Researcher: The surface this minibinder covers on AmmeMemoRadiSam system protein A is an exposed strand edge with its neighbouring loops and a helix end.

The target sequence is: MMSAEDCILDLAIATVELYTRERRVPVFLKDEDFEKYDIKREDYEELKKLKAGCFVTLHNPELRGCIGTIEPVQDNLAEEIIQNALSACSRDPRFPLVQEEELDTLDYSVDVLGEPERVESLLDLNVERYGIIVSKGTRRGLLLPDLEGVDTVEKQLSIALRKANISPSEIYEVERFEVVRYEEGI

The starting binder is: MDLSLEEWKELIEQAFPDIIEELKQSPDDSPIQYFLFDDYGDALKVTFSNKNGEIKIELKLLEQ

In silico complex, binder last:
């Protein structure tokens, strides 16, 4: 049974279509929107209990827009998806505003960042599965998982530390997080 | 497309006026960060902040 995870992609689709067709910025979905876009209310309400960064990516068939957040800006994941979908279709300065005639050929994906968890051993890291956050005080560096050329935990750490201006000899904290992608067309 | 960092700042400022207005009302808040990705793994990190009443937009190209 598909769960709140199906709602993630459908919410992005609904946002782009509502804005593009009606110039309506969906602060809250209306009752008719839930039925039209096949979004279950219980799934939407579950997203409102979560807080995470996400990326909304549009292709047609080449990149058409991609805007996202690593640290969430909105109060919950449903609003984060809505705002990032709106931004991807209407605020990405690389591309013109998405037009109604494009909607039938857009491909959507949403990447949701998992909750960071503290790591006490480098054995709990995996460059393909986990991104990392290194921190000391207000200095902070982040690196996404599965990056080309980043094939060892040591390399992943060294890049994140450099971004944070943290020396490898300092005492710092390490967290890991997953990125889960939701997409059509597979 | 060879845009300078200054040209990128102008495009970003024009694209996110609601974020800028929100930040004016909440000085010294945590910065707000957005990312523009491409298919080749590069990202442009955009940081909006209000420091002592001054709105700042910082851009950093991230190669991954």
């Amino acid at each position: 049974m598909m769960s709140a995870e199906d709602c993630i992609l459908d919410l992005a689709i609904a946002t782009v279509e509502l804005y593009t067709r009606e110039r309506r910025v969906p602060v809250f979905l209306k009752d008719e929107d839930f039925e039209k876009y096949d979004i279950k209310r219980e799934d939407y309400e579950e997203l409102k209990k979560l807080k995470a960064g996400c990326f909304v990516t549009l292709h047609n068939p080449e990149l058409r827009g991609c805007i996202g957040t690593i640290e969430p800006v909105q109060d919950n994941l449903a609003e984060e998806i809505i705002q990032n979908a709106l931004s991807a279709c209407s605020r990405d300065p690389r591309f013109p505003l998405v037009q109604e005639e494009e909607l039938d050929t857009l491909d959507y994906s949403v990447d949701v960042l998992g909750e960071p968890e503290r790591v006490e051993s480098l054995l709990d890291l995996n460059v393909e599965r986990y991104g990392i956050i290194v921190s000391k005080g207000t200095r902070r560096g982040l690196l996404l998982p599965d990056l080309e050329g980043v094939d060892t935990v040591e390399k992943q750490l060294s890049i994140a530390l450099r971004k944070a201006n943290i020396s490898p000899s300092e005492i710092y904290e390490v967290e890991r997080f997953e990125v889960v992608r939701y997409e059509e067309g597979i | 497309m060879d845009l300078s960092l200054e040209e990128w700042k102008e495009l970003i400022e024009q694209a996110f006026p609601d974020i800028i207005e929100e930040l004016k009302q909440s000085p010294d808040d945590s910065p707000i960060q957005y990312f523009l990705f491409d298919d080749y793994g590069d990202a442009l990190k955009v940081t909006f902040s209000n420091k002592n009443g001054e709105i700042k937009i910082e851009l950093k190209l991230l190669e991954q």

How do they meet?

Modeller: The binder's first strand pairs with target Cys66 and Gly68, while its first helix lies over target Arg91, Pro93 and Arg94. All structures and binding changes here are computed, not measured.

Researcher: The first candidate is Y34M+F35Q+L36H. Binder Tyr34 rests on target Ile67, Thr69 and Val73, Phe35 on target Phe55 and Ile70, and Leu36 on target Ile67 and Pro93. Is the change neutral for binding?

Modeller: No, it's predicted to be detrimental, and no reliable bound arrangement emerges. Losing two rings and adding polarity probably undermines the strand's hydrophobic packing.

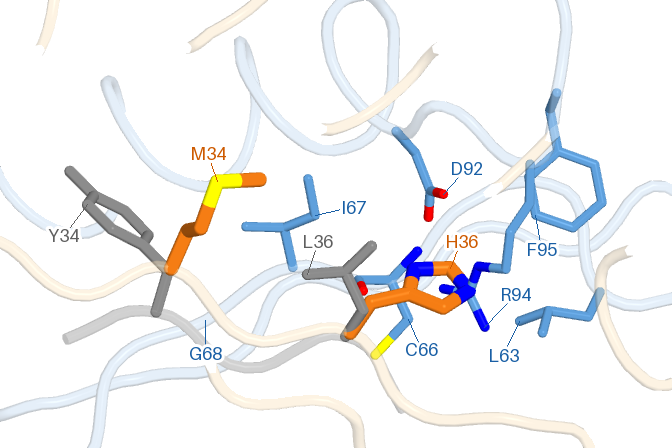
Y34M and L36H are overlaid on the earlier pose near target Ile67 and Gly68, with old side chains gray, new ones orange and target residues blue. Dashes in these pictures mark polar contacts in a single prediction; the text counts only contacts that most of the models share.

Researcher: Binder Gln33 grazes target Gly68, Thr69 and Val73; Phe37 contacts target Phe55, Cys66 and Leu144; Asp39 hydrogen-bonds to target His59. Is binding worse or better with Q33Y+F37V+D39Y?

Modeller: Worse, as modelled, with the binder's placement uncertain. Valine may be too short to reach target Phe55, and tyrosine may fit poorly beside the histidine.

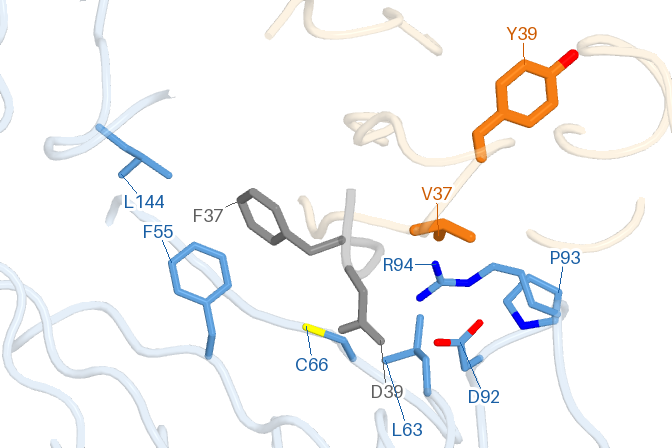
F37V and D39Y are overlaid on the earlier pose near target Phe55, Leu63 and Leu144.

Researcher: A15R+L36V+F37H changes binder Ala15, which touches target Arg91, along with two of those strand contacts. Would it be preferred over the running best?

Modeller: No, the start is expected to bind better. There is no dependable docking, but arginine beside target Arg91 could be repelled, and both strand mutations reduce hydrophobic surface.

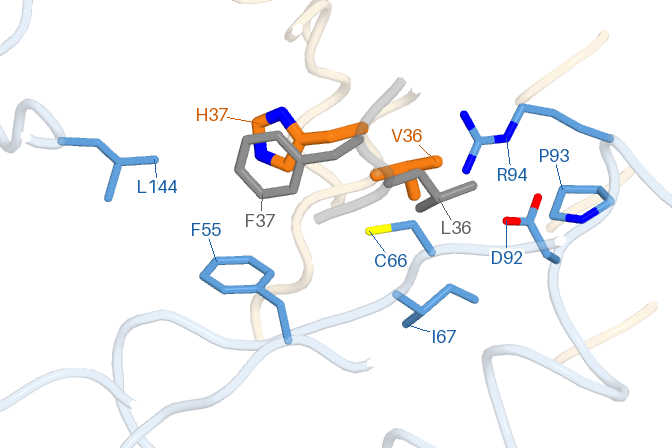
F37H and L36V are overlaid on the earlier pose near target Phe55, Ile67 and Pro93.

Researcher: Binder Leu11 leans on target Pro93, and Asp38 skims target Leu63 and Arg94. Does L11E+D38S bring stronger binding?

Modeller: No, predicted binding weakens, and the new contacts are unresolved. Charged glutamate is plausibly a poor cover for the nonpolar proline ring.

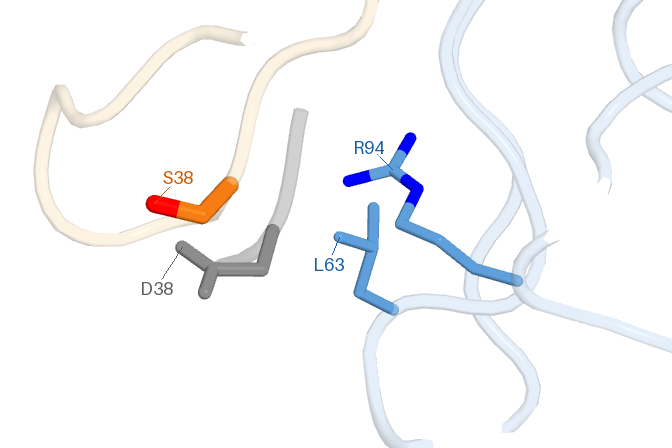
D38S is shown with target Leu63 and Arg94.

Researcher: D18Q+F35W replaces binder Asp18, salt-bridged to target Arg91, and the ring against target Phe55 and Ile70. Is that neutral?

Modeller: No, it's computed to be detrimental, with no clear binding mode. Tryptophan may be too bulky there, though its effect can't be separated from the lost charge.

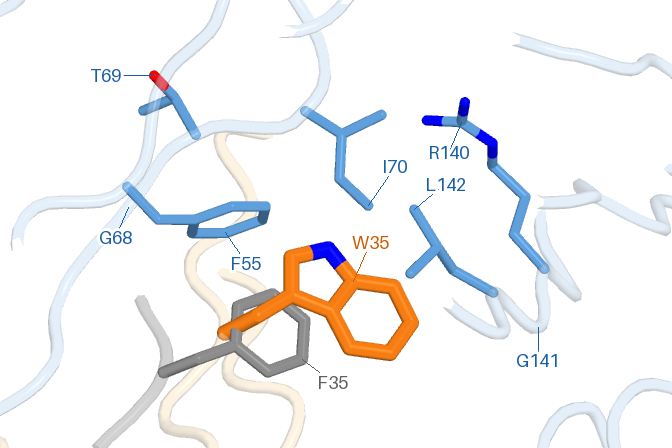
F35W is shown with target Phe55, Ile70 and Leu142.

Researcher: Binder Phe16 lies against target Arg91, and Asp39 against target His59. Is binding worse or better with F16I+D39S?

Modeller: Worse, by prediction, and the complex is poorly defined. Isoleucine lacks a flat face for the arginine, and serine may fall short of the histidine.

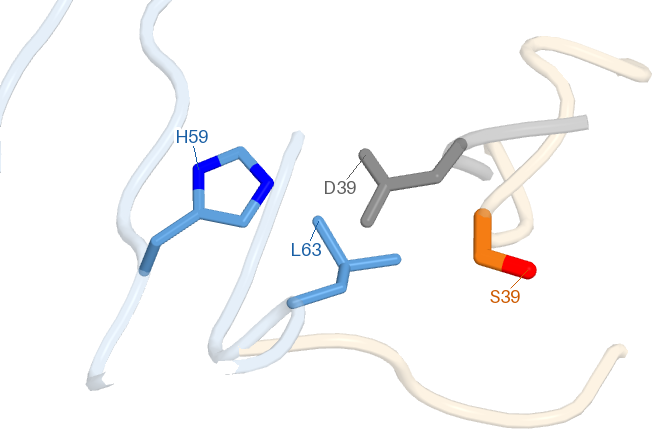
D39S is overlaid on the earlier pose beside target His59 and Leu63.

Researcher: D18N+Y34E alters the binder's partner for target Arg91 and its ring over target Ile67, Thr69 and Val73. Would this candidate be preferred?

Modeller: No, the start binds better in the model. Without a trustworthy pose, I can only infer that glutamate suits this largely nonpolar patch badly.

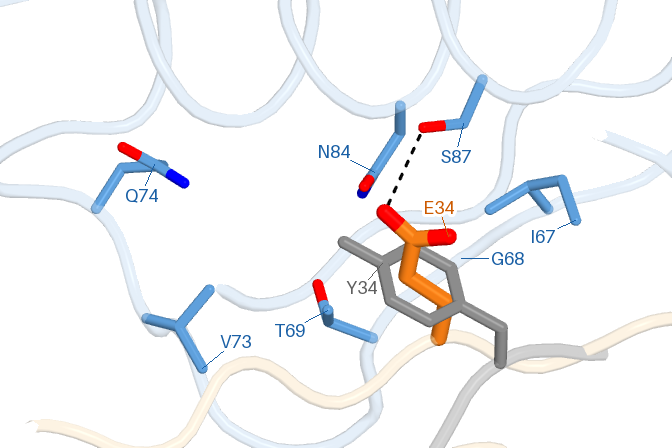
Y34E is shown with target Ile67, Thr69 and Val73.

Researcher: Binder Ala15, Asp38 and Asp39 sit by target Arg91, Arg94 and His59, respectively. Does A15L+D38E+D39K strengthen binding?

Modeller: No, it's expected to weaken, and the geometry is uncertain. Leucine might crowd the helix contact, while lysine might forfeit the histidine hydrogen bond despite complementing nearby target Glu62.

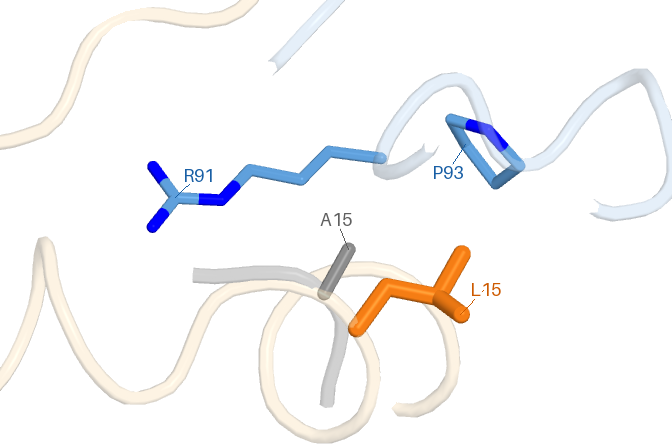
A15L is overlaid on the earlier pose beside target Arg91 and Pro93.

Researcher: D18Q+L36V revisits the binder's salt bridge and its leucine between target Ile67 and Pro93. Is this pairing neutral?

Modeller: No, the prediction is detrimental, with no convincing placement. Shorter valine may leave a gap, but either mutation could be responsible.

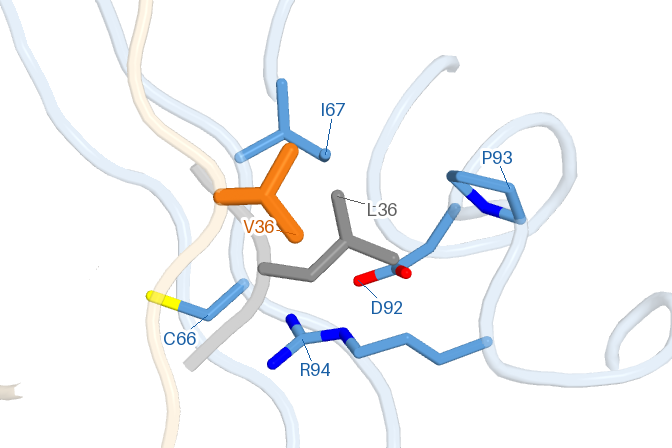
L36V is shown with target Ile67, Pro93 and Arg94.

Researcher: D18E+F35T+Q64Y changes that same binder aspartate, the ring on target Phe55 and Ile70, and binder Gln64, which brushes target Leu147 and Glu148. Worse or better?

Modeller: Modelled binding is worse, and new contacts can't be assigned. Glutamate keeps the charge, so suspicion falls on small, polar threonine replacing the ring, without proof.

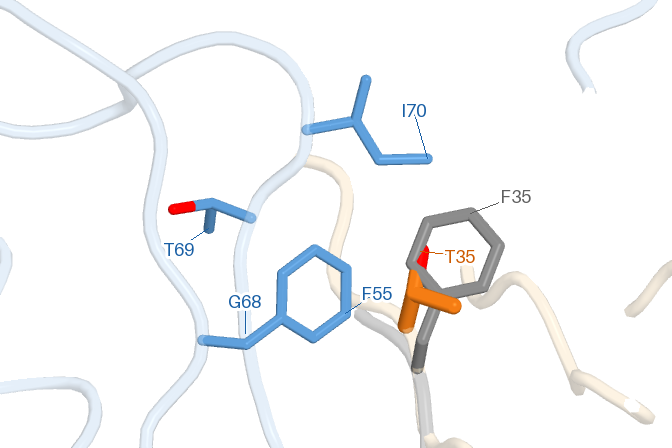
F35T is shown with target Phe55, Gly68 and Ile70.

Researcher: Binder Trp8 covers target Pro93 and Arg94, while Asp18 and Asp38 lie by target Arg91 and Arg94. Would W8Q+D18Y+D38M be preferred?

Modeller: No, the start is predicted to bind better and remains the running best. The candidate finds no settled position, perhaps partly because glutamine can't replace tryptophan's broad surface.

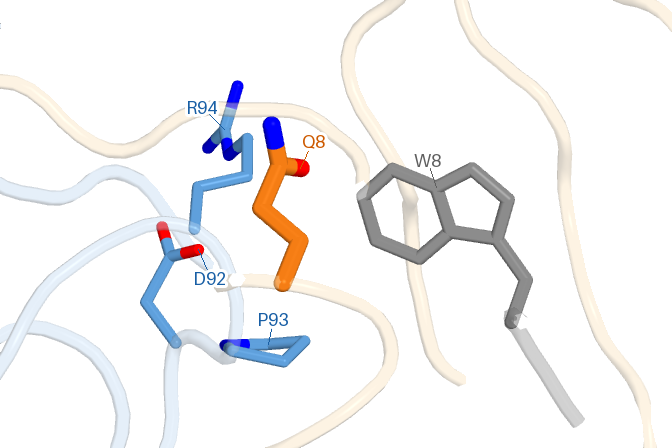
W8Q is overlaid on the earlier pose near target Asp92, Pro93 and Arg94.

Researcher: Binder Phe37 meets target Phe55, Cys66 and Leu144, whereas binder Lys60 and Leu62 make no lasting contact. Does F37M+K60S+L62Q bring stronger binding?

Modeller: Yes, stronger binding is predicted, and all three mutations enter the running best. Binder Met37 still nestles against target Phe55 and Leu144, keeping its backbone hydrogen bonds to target Cys66 and Arg94. Binder Ser60 makes no consistent contact, and Gln62 just reaches target Lys163. Long, flexible, nonpolar methionine may fit where valine and histidine don't, though its contribution isn't isolated.

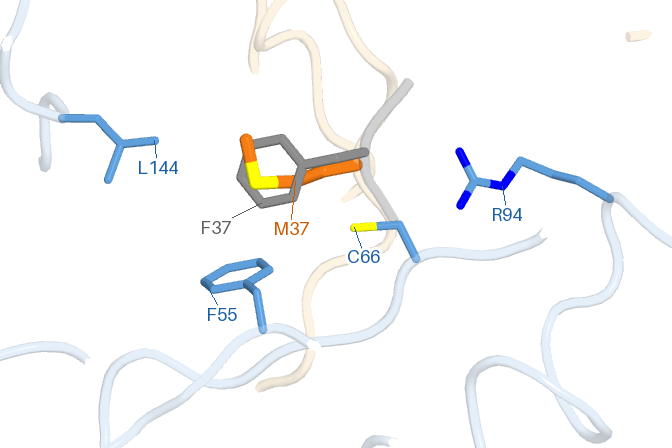
F37M is shown with target Phe55, Cys66, Arg94 and Leu144.

Researcher: On that background, binder Phe16 touches target Arg91, Leu36 touches target Ile67 and Pro93, and Lys45 has no regular partner. Is F16W+L36I+K45Q neutral?

Modeller: No, it's beneficial in the prediction and is carried forward. Binder Trp16 spans target Ile67, Ser87 and Arg91, hydrogen-bonding to that arginine's backbone. Binder Ile36 keeps leucine's partners and adds target Arg94, while Gln45 hydrogen-bonds to the target backbone at Thr138 and Arg140.

Some contacts go: binder Ile12 leaves target Pro93, Tyr34 leaves target Ile67, and Ala15 loses a backbone hydrogen bond to target Arg91. The gains presumably outweigh these, since tryptophan supplies a larger ring and a hydrogen-bond donor, and isoleucine, unlike valine, preserves leucine's bulk.

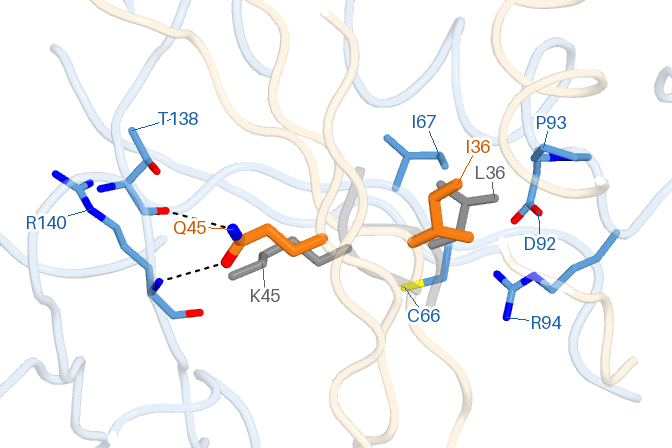
L36I and K45Q are shown with target Ile67, Pro93, Arg94, Thr138 and Arg140.

Researcher: Binder Ile19 only grazes target Arg91, and Gln64 now lightly touches target Ile159, Arg162 and Lys163. Is binding worse or better with I19F+Q64N?

Modeller: Better, as computed, so this becomes the running best. Binder Phe19 stays marginal, but Asn64 hydrogen-bonds to target Lys163 and, through its backbone, to target Arg162. The shorter amide may help seat the binder's tail, although the two mutations aren't separated. Binder Ile12 regains target Pro93, while Asp18 loses its salt bridge to target Arg91, suggesting that bridge is dispensable here.

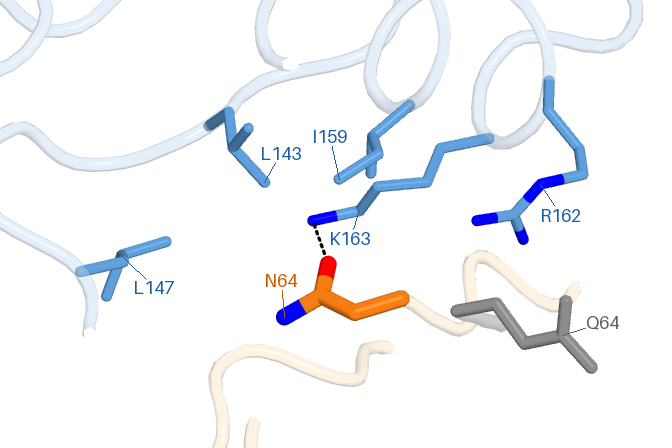
Q64N is shown with target Ile159, Arg162 and Lys163.

Researcher: Binder Tyr34 rests on target Thr69 and Val73, and Glu58 skims target Thr138. Binder Gln62 now lies against target Lys163 and hydrogen-bonds to the target backbone there and at Arg140. Would Y34F+E58Q+Q62M be preferred?

Modeller: No, the running best is expected to bind better. Binder Phe34 keeps the same partners, Gln58 has no stable contact, and Met62 merely leans on target Arg140. Hydrogen bonds from binder Gln33 to target Thr138 and binder Asn64 to target Arg162 also disappear. The likeliest cause is that methionine can't reproduce glutamine's hydrogen bonds, though the other mutations may contribute.

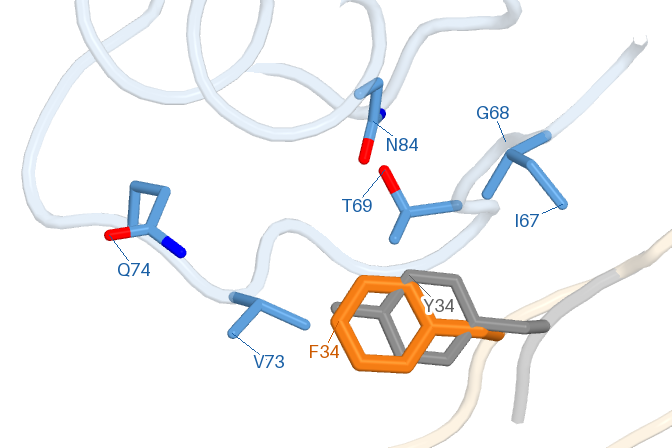
Y34F is shown with target Ile67, Thr69 and Val73.

Researcher: Which design is best overall?

Modeller: The one carrying F16W+I19F+L36I+F37M+K45Q+K60S+L62Q+Q64N. It is predicted to bind far better than the start, with a confidently modelled interface.

Its sequence is: MDLSLEEWKELIEQAWPDFIEELKQSPDDSPIQYFIMDDYGDALQVTFSNKNGEIKIELSLQEN

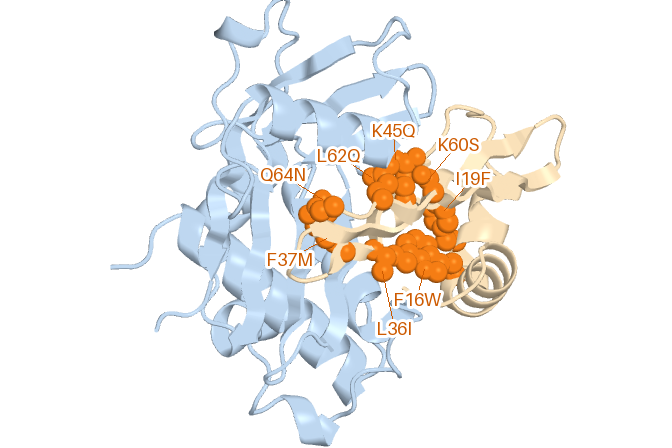
The whole final complex shows the target in pale blue, the binder in pale orange and side chains differing from the start as orange spheres.

Researcher: What does this target want from a binder?

Modeller: The predictions favor a binder strand paired with target Cys66 and Gly68 and lined with substantial hydrophobic side chains: rings at 34 and 35, isoleucine at 36 and methionine at 37. On the binder helix, they favor Trp8, Leu11 and Ile12 over target Pro93, with small Ala15 and broad Trp16 against target Arg91. At the edges they favor hydrogen-bonding groups: binder Asp39 for target His59, Gln33 for target Thr138, and amides at 62 and 64 for target Arg140, Arg162 and Lys163.

They disfavor short or polar replacements at binder positions 34 to 37, polar residues over target Pro93, bulk at binder position 15, and giving up those edge hydrogen bonds. Because every candidate combines mutations, each single-position preference remains an inference.